# Fitting a nanobody to a helix and loop on a ubiquitin-like protein

A surface that mixes hydrophobic side chains, charges and exposed backbone poses a chemical problem: a binder has to cover the greasy parts while replacing the water it strips from the polar ones. The target here, a polyubiquitin-like protein from jawed vertebrates, offered such a surface across a helix, the following loop and a neighboring strand.

Target sequence: MGKIFQVIIYGLRDEKIIIDLGSTEEEMNNTTVLELKTKIVLRLPGNSDSPEDLRLIFANKELKDSAKLSDYQIKDNSVILMILRLPGKN

Starting nanobody (VHH): QLQLVESGGGLVQAGGSMRLSCAASGSISTDYEGWHRQAPGKQRELVAAIDLDGTNLDDSVKGRFTISRDNTKNTVYLQMNSLKVEDTAVYYCARVDPGYRAKKYWGQGTQVTVSS

Here is the predicted structure of the unmutated complex.
Amino acid sequence: MGKIFQVIIYGLRDEKIIIDLGSTEEEMNNTTVLELKTKIVLRLPGNSDSPEDLRLIFANKELKDSAKLSDYQIKDNSVILMILRLPGKN
Amino acid sequence: QLQLVESGGGLVQAGGSMRLSCAASGSISTDYEGWHRQAPGKQRELVAAIDLDGTNLDDSVKGRFTISRDNTKNTVYLQMNSLKVEDTAVYYCARVDPGYRAKKYWGQGTQVTVSS
Repeated sequence: MGKIFQVIIYGLRDEKIIIDLGSTEEEMNNTTVLELKTKIVLRLPGNSDSPEDLRLIFANKELKDSAKLSDYQIKDNSVILMILRLPGKN
Repeated sequence: QLQLVESGGGLVQAGGSMRLSCAASGSISTDYEGWHRQAPGKQRELVAAIDLDGTNLDDSVKGRFTISRDNTKNTVYLQMNSLKVEDTAVYYCARVDPGYRAKKYWGQGTQVTVSS
């Protein structure tokens, strides 16, 4: 019923994905990076994509899976860069 | 072990309707489910997604398609109405498990052919 909070995900090959993060600022703020990655991976066409293989970058920082979006001051309509990498490489 | 099996595809005339089902076998149930499609010679594209925050539909299918799920049957549905020839594609269901390794699972696909 209320406003839908969202972020905009851009990939390096002009992929653009809009991700809904709930109907309150609290819901968006408490969303973990892992949850965000899970939503993104569902929307990607690759056969073996997983959140483990996905890097998210905001304000020149790589987002850590266990962190909350608010830990990086991500807000409604923030733009986040995504990079896919090879599975199991780190 | 999770397997996803699509069903309900086939041949339908333009303007018609069809419902696709995606049933999961195994013990893993997730809240991150969706449908993609791939037309001949084109890249696979997202059609619809459903998660805890609601449903999302690609703009090309808004007003015509609806995604829903029945958790008692561990099944997700794609209701397709007012079908157009450009909806012709292989439709794949997908799920992502945020638990162990956040693995993505795909079905084998079901053909939908819309004739004019």

All structures and effects on binding were computed, and none was tested experimentally. Residues are numbered sequentially along each chain, not by an antibody convention. Each mutant was made from, and compared with, the best design so far, called the reference.

## 1. Asp53→Val + Lys104→Arg

The binder's Asp53, in CDR2, lay against target Leu21 and Gly22 and formed a salt bridge with Lys39. Its Lys104, in CDR3, paired with target Asp49 and hydrogen-bonded to the backbone of Val41, Leu44 and Gly46. The predicted effect on binding, judged against the starting design, was a large improvement, and this mutant became the reference.

Both salt bridges disappeared. Val53 kept the strand packing, while Arg104 kept the backbone bonds and added others to target Ser48 and Asp49. Binder Arg44 also gained a backbone bond to target Gly46. Arginine's broad array of hydrogen-bond donors may suit the carbonyls at the helix end, although the two mutations' contributions were not separated.

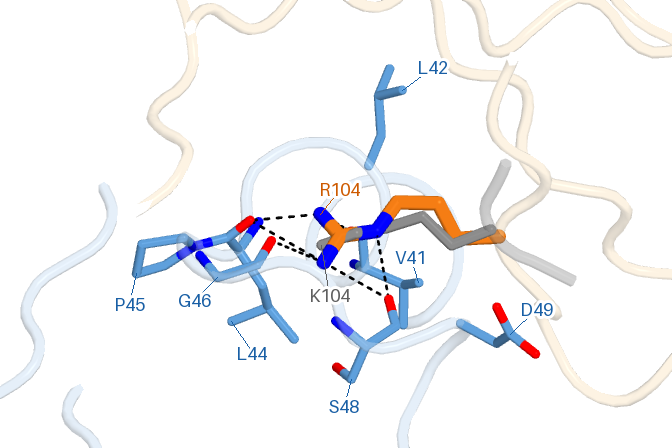
Lys104→Arg near target Val41, Leu44, Gly46, Ser48 and Asp49, with the old side chain gray, the new one orange and target residues blue. In every panel, a dashed line is a polar contact in that particular model; some don't hold up in repeat predictions, and the text doesn't count them.

## 2. Arg104→Tyr

Arg104 bonded to the target backbone at Val41, Leu44, Gly46, Ser48 and Asp49. Of the two, the reference and the tyrosine mutant, the better predicted binder was the reference, by far.

The mutant could not be placed reliably on the target. A single hydroxyl on a rigid ring probably could not replace a guanidinium group serving several carbonyls at once.

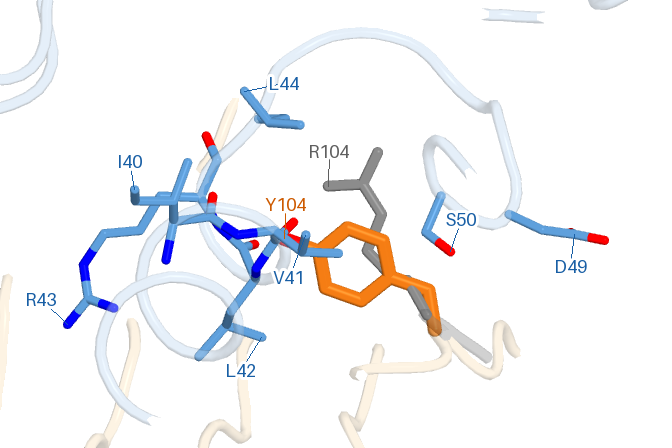
Arg104→Tyr overlaid on the reference pose, near target Val41, Leu44 and Asp49.

## 3. Tyr32→Lys + Arg104→Lys

Tyr32, in CDR1, rested on Thr38 and Lys39 of the target helix, while Arg104 held the helix end and loop. With both lysines in place, the binder was predicted to fall far short of the reference.

No dependable complex emerged. Lys32 may have traded aromatic packing for repulsion from target Lys39, and lysine at 104 offers fewer donors than arginine. Either could have contributed.

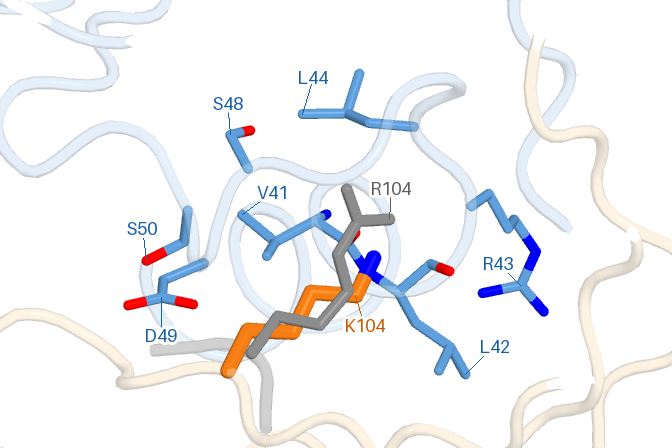
Arg104→Lys overlaid on the reference pose, near target Val41, Leu44, Ser48 and Asp49.

## 4. Tyr32→Thr + Lys103→Tyr

Tyr32 covered target Thr38 and Lys39, whereas Lys103, in CDR3, only grazed target Asp49 and Ser50. For a binder carrying both mutations, affinity was expected to fall steeply.

The binding geometry was left uncertain. Threonine would cover less of the helix, and Tyr103 would remove a positive charge near target Asp49, but the loss could not be assigned to either alone.

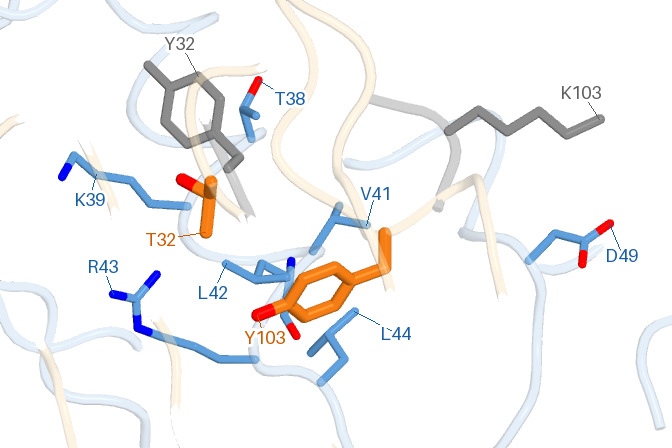
Tyr32→Thr + Lys103→Tyr overlaid on the reference pose, near target Thr38, Lys39 and Asp49.

## 5. Val53→Leu

Val53 sat against the target strand at Leu21 and Gly22. The computed effect of leucine on binding, relative to the reference, was a large reduction.

There was no trustworthy pose to inspect. Leucine branches farther from the backbone than valine, so its forked, nonpolar tip may have fitted poorly among the nearby polar groups. A chemically conservative swap can still change shape considerably.

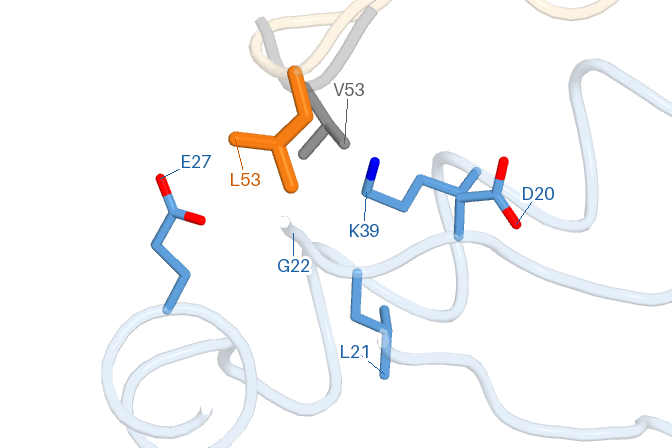
Val53→Leu overlaid on the reference pose, near target Leu21, Gly22, Glu27 and Lys39.

## 6. Lys103→Leu

Lys103 made only glancing contact with Asp49 and Ser50 in the target loop. Between this mutant and the reference, the prediction strongly favored the reference.

The mutant had no well-defined placement, and such light contacts hardly explained so large a loss. Attraction to target Asp49 may have mattered, since charges interact even without close packing.

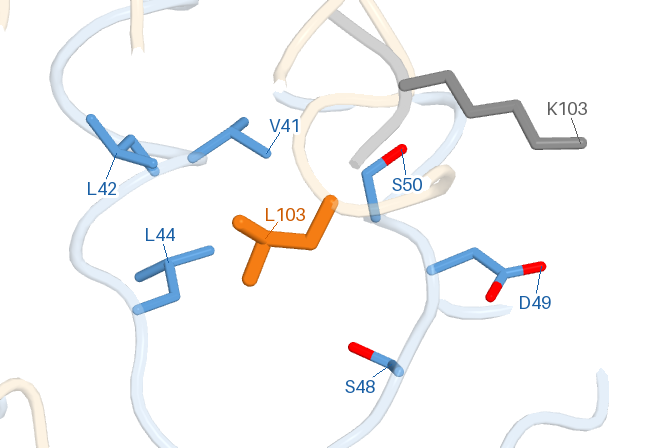
Lys103→Leu overlaid on the reference pose, near target Ser48, Asp49 and Ser50.

## 7. Ala94→Trp

Ala94, at the base of CDR3, just brushed target Leu42. With tryptophan there, the binder underperformed the reference by a wide predicted margin.

Its contacts could not be established. The indole ring probably needed more room than was available, either against the helix or within the nanobody. A light contact need not signal an empty pocket.

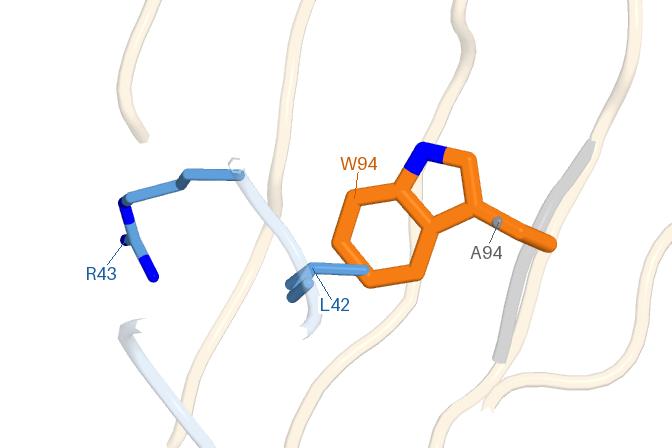
Ala94→Trp overlaid on the reference pose, near target Leu42 and Arg43.

## 8. Arg104→Asn

Besides bonding to the target backbone, Arg104 lay against Val41, Leu44 and Asp49. If the binder carried asparagine instead, its affinity was expected to drop sharply.

No reliable arrangement was found. Asparagine can donate hydrogen bonds but is short and neutral, suggesting that this position needed reach or charge as well as polarity.

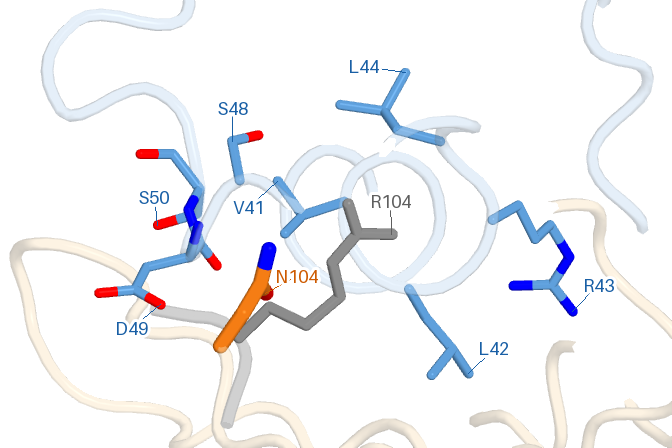
Arg104→Asn overlaid on the reference pose, near target Val41, Leu44, Ser48 and Asp49.

## 9. Asn56→Tyr

Asn56, in CDR2, hydrogen-bonded to target Asp20 and Arg43. Judged against the reference, the modeled effect of tyrosine on binding was a reduction.

Tyr56 leaned on target Arg43 but made neither hydrogen bond, and binder Asp51 lost its salt bridge to that same arginine. Ring packing apparently did not repay the disruption of this polar network.

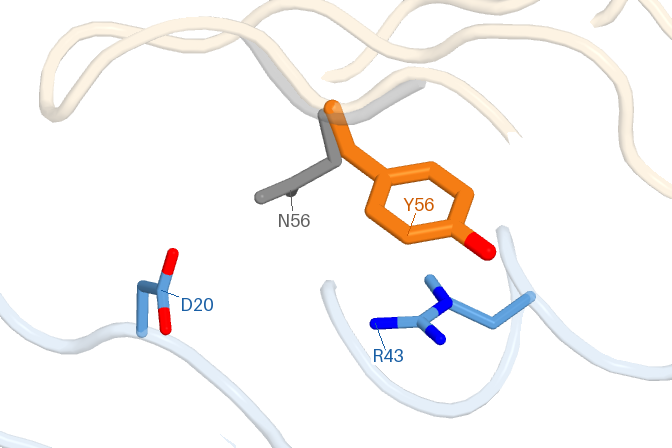
Asn56→Tyr beside target Asp20 and Arg43.

## 10. Ala102→Ile

Ala102, in CDR3, touched Val41 on the target helix. Of the two designs, the better predicted binder was the mutant, and Ile102 was carried forward in the new reference.

Isoleucine spread across target Leu34, Lys37, Thr38 and Val41, and its backbone hydrogen-bonded to Ser50. The gain likely came from burying more nonpolar helix surface, to which even lysine and threonine contribute through their carbon atoms.

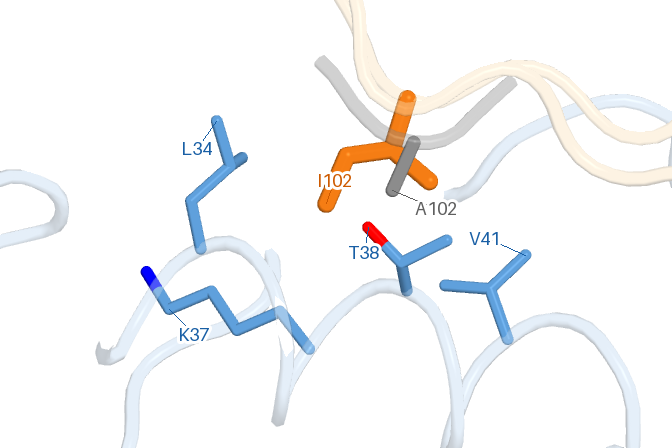
Ala102→Ile beside target Leu34, Lys37, Thr38 and Val41.

## 11. Val53→Tyr

In the updated reference, Val53 contacted target Asp20, Leu21 and Gly22. With tyrosine in its place, the binder was predicted to perform far worse.

Tyr53 lay against target Glu27 and gave up the strand contacts. The rigid ring seemed too bulky for the space valine had occupied, and its new contact apparently offered little compensation.

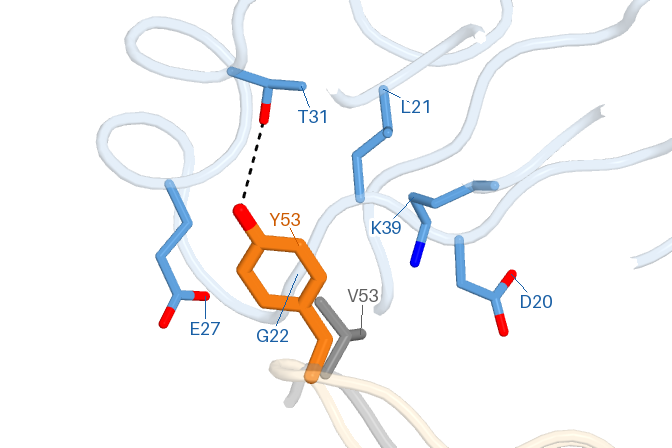
Val53→Tyr beside target Asp20, Leu21, Gly22 and Glu27.

## 12. Tyr32→Trp + Asn56→Arg

Tyr32 lay over target Thr38 and Lys39, and Asn56 linked target Asp20 and Arg43. A binder bearing both mutations was expected to lose much of its affinity.

The complex could not be modeled with confidence. Tryptophan might have crowded the helix, or Arg56 might have been repelled by target Arg43. The paired change left both explanations open.

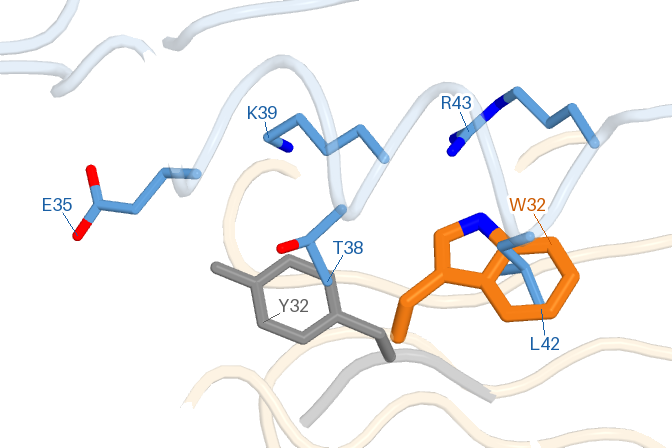
Tyr32→Trp overlaid on the reference pose, near target Glu35, Thr38, Lys39 and Leu42.

## 13. Val53→Gln

Val53 rested on the target strand from Asp20 to Gly22, with a side chain unable to form hydrogen bonds. Between the reference and the glutamine mutant, the stronger computed binder was the mutant, which became the reference.

Gln53 still touched target Leu21, and it hydrogen-bonded to the backbone of Leu21 and Glu27 as well as to Thr31 and Lys39. Its flexible stem and amide tip probably satisfied polar groups that valine and leucine could not, without tyrosine's bulk. It also reaches farther than the original aspartate.

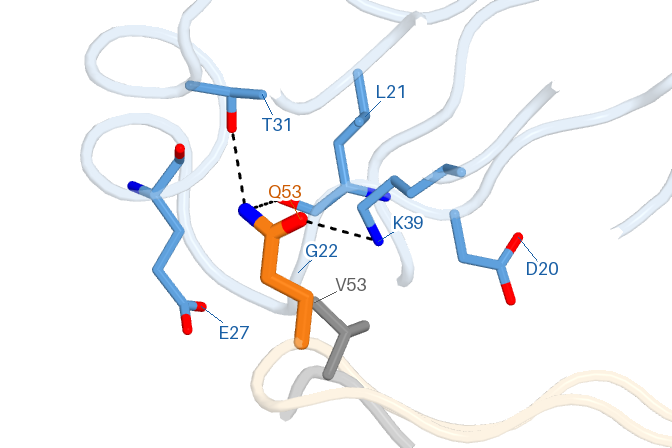
Val53→Gln beside target Leu21, Glu27, Thr31 and Lys39.

## 14. Gln53→Tyr + Val96→Asp

Gln53 bonded to target Leu21, Glu27, Thr31 and Lys39, while Val96, in CDR3, nestled against target Thr38, Val41 and Leu42. The predicted effect of the pair, compared with the reference, was a large reduction in binding.

No credible pose resulted. Tyrosine had already fared poorly at 53, and aspartate at 96 would press a charge onto a largely nonpolar patch. Both were plausible costs, though Asp96 was not examined alone.

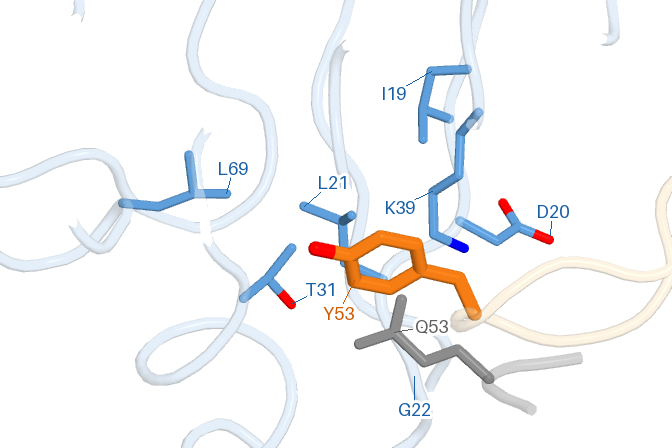
Gln53→Tyr overlaid on the reference pose, near target Leu21, Gly22, Thr31 and Lys39.

## 15. Asn56→Arg + Arg104→Tyr

Asn56 bridged target Asp20 and Arg43, and the backbone bonds made by Arg104 now extended to target Leu42. Of the two designs, the reference was predicted to bind far better.

The mutant's interface remained unresolved. Tyr104 alone had been heavily disfavored and may have sufficed here, so this result said little about Arg56.

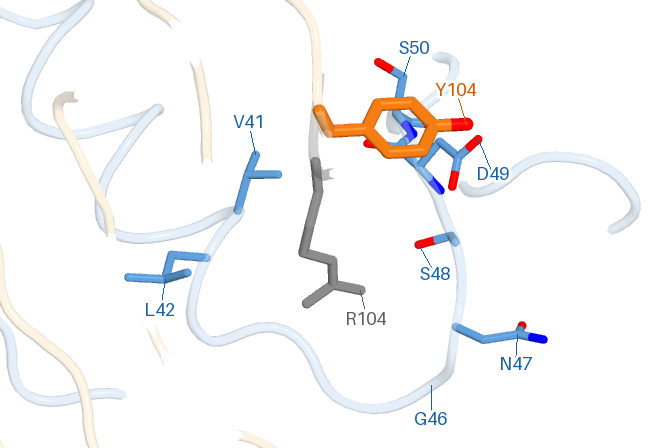
Arg104→Tyr overlaid on the reference pose, near target Val41, Leu42, Gly46 and Asp49.

## 16. Glu33→Met

Glu33, in CDR1, scarcely reached target Leu42. With methionine in place, the binder was predicted to underperform the reference.

Met33 was just as marginal a contact. Elsewhere, binder His36, Ala49 and Asp51 gained contacts with target Leu44, Leu42 and Arg43, respectively, while Arg104 lost its packing and backbone bond to target Leu42. That loss may have outweighed the gains, but the contacts gave no clear explanation.

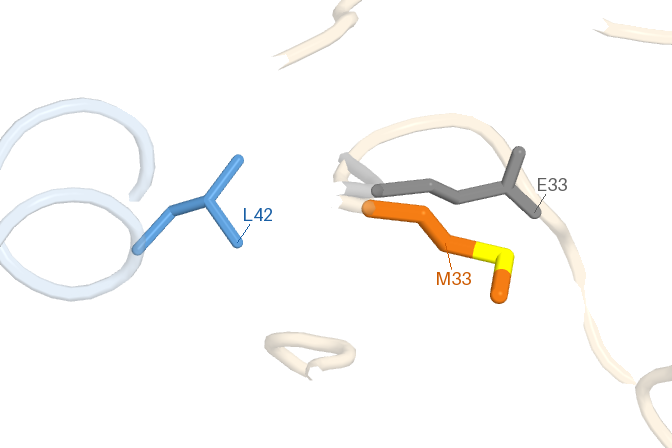
Glu33→Met beside target Leu42.

## 17. Pro98→His + Arg104→Leu

Pro98, in CDR3, sat on target Thr38, and Arg104 engaged the helix end and loop. Were the binder to carry both mutations, its predicted affinity would fall steeply.

No convincing complex was obtained. Leucine's side chain cannot hydrogen-bond, a likely cost given the other substitutions at 104. Replacing proline may also have loosened CDR3, though its share was unknown.

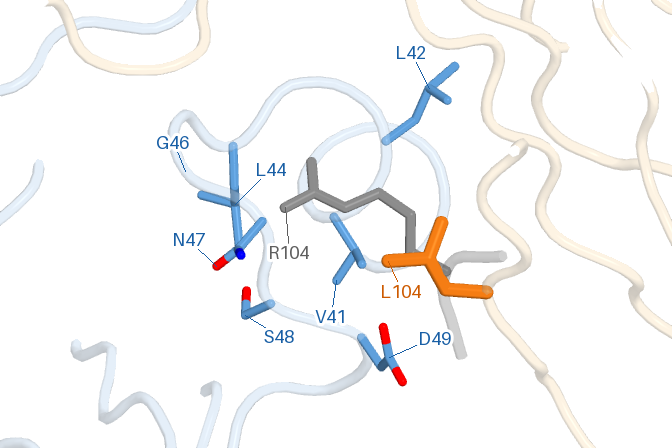
Arg104→Leu overlaid on the reference pose, near target Val41, Leu44, Gly46 and Ser48.

## What this target wants from a binder

The best design overall was mutant 13, which carried Asp53→Gln + Ala102→Ile + Lys104→Arg relative to the start. It was predicted to bind far better than the starting nanobody, through a confidently modeled interface.

Final sequence: QLQLVESGGGLVQAGGSMRLSCAASGSISTDYEGWHRQAPGKQRELVAAIDLQGTNLDDSVKGRFTISRDNTKNTVYLQMNSLKVEDTAVYYCARVDPGYRIKRYWGQGTQVTVSS

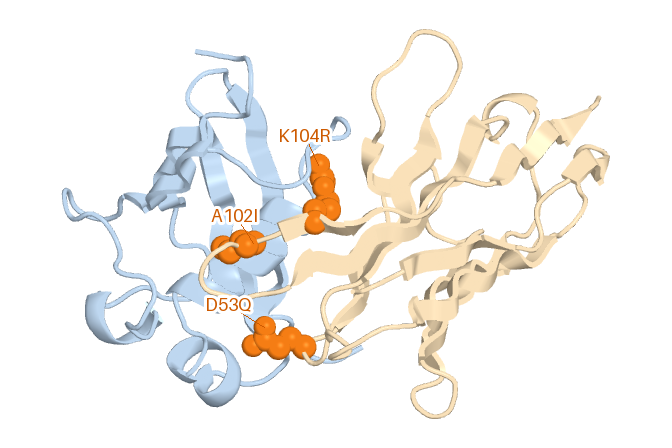
The final complex, with the target pale blue, the binder pale orange and the side chains of binder Gln53, Ile102 and Arg104 as orange spheres.

The predictions favored a long, positively charged hydrogen-bond donor at binder position 104, where arginine met the backbone exposed as the target helix gave way to its loop. Along the helix they favored nonpolar cover, with isoleucine at 102 joining the retained Tyr32, Val96 and Pro98. Near the strand they favored amides: glutamine at 53 to reach target Leu21, Glu27, Thr31 and Lys39, and asparagine at 56 to link target Asp20 and Arg43. Binder Asp51 and Lys103 supplied complementary charges for target Lys39 and Asp49, while framework Arg44 and Trp106 held the target loop.

The single changes to avoid, according to the predictions, were tyrosine or asparagine at 104, leucine or tyrosine at 53, tyrosine at 56, tryptophan at 94, leucine at 103 and methionine at 33. Replacements at 32, 96 and 98 were disfavored only alongside other mutations, so those preferences were less certain. Extra hydrophobic bulk was favored where it met nonpolar helix surface, while the polar regions called for side chains with the reach and geometry to form hydrogen bonds.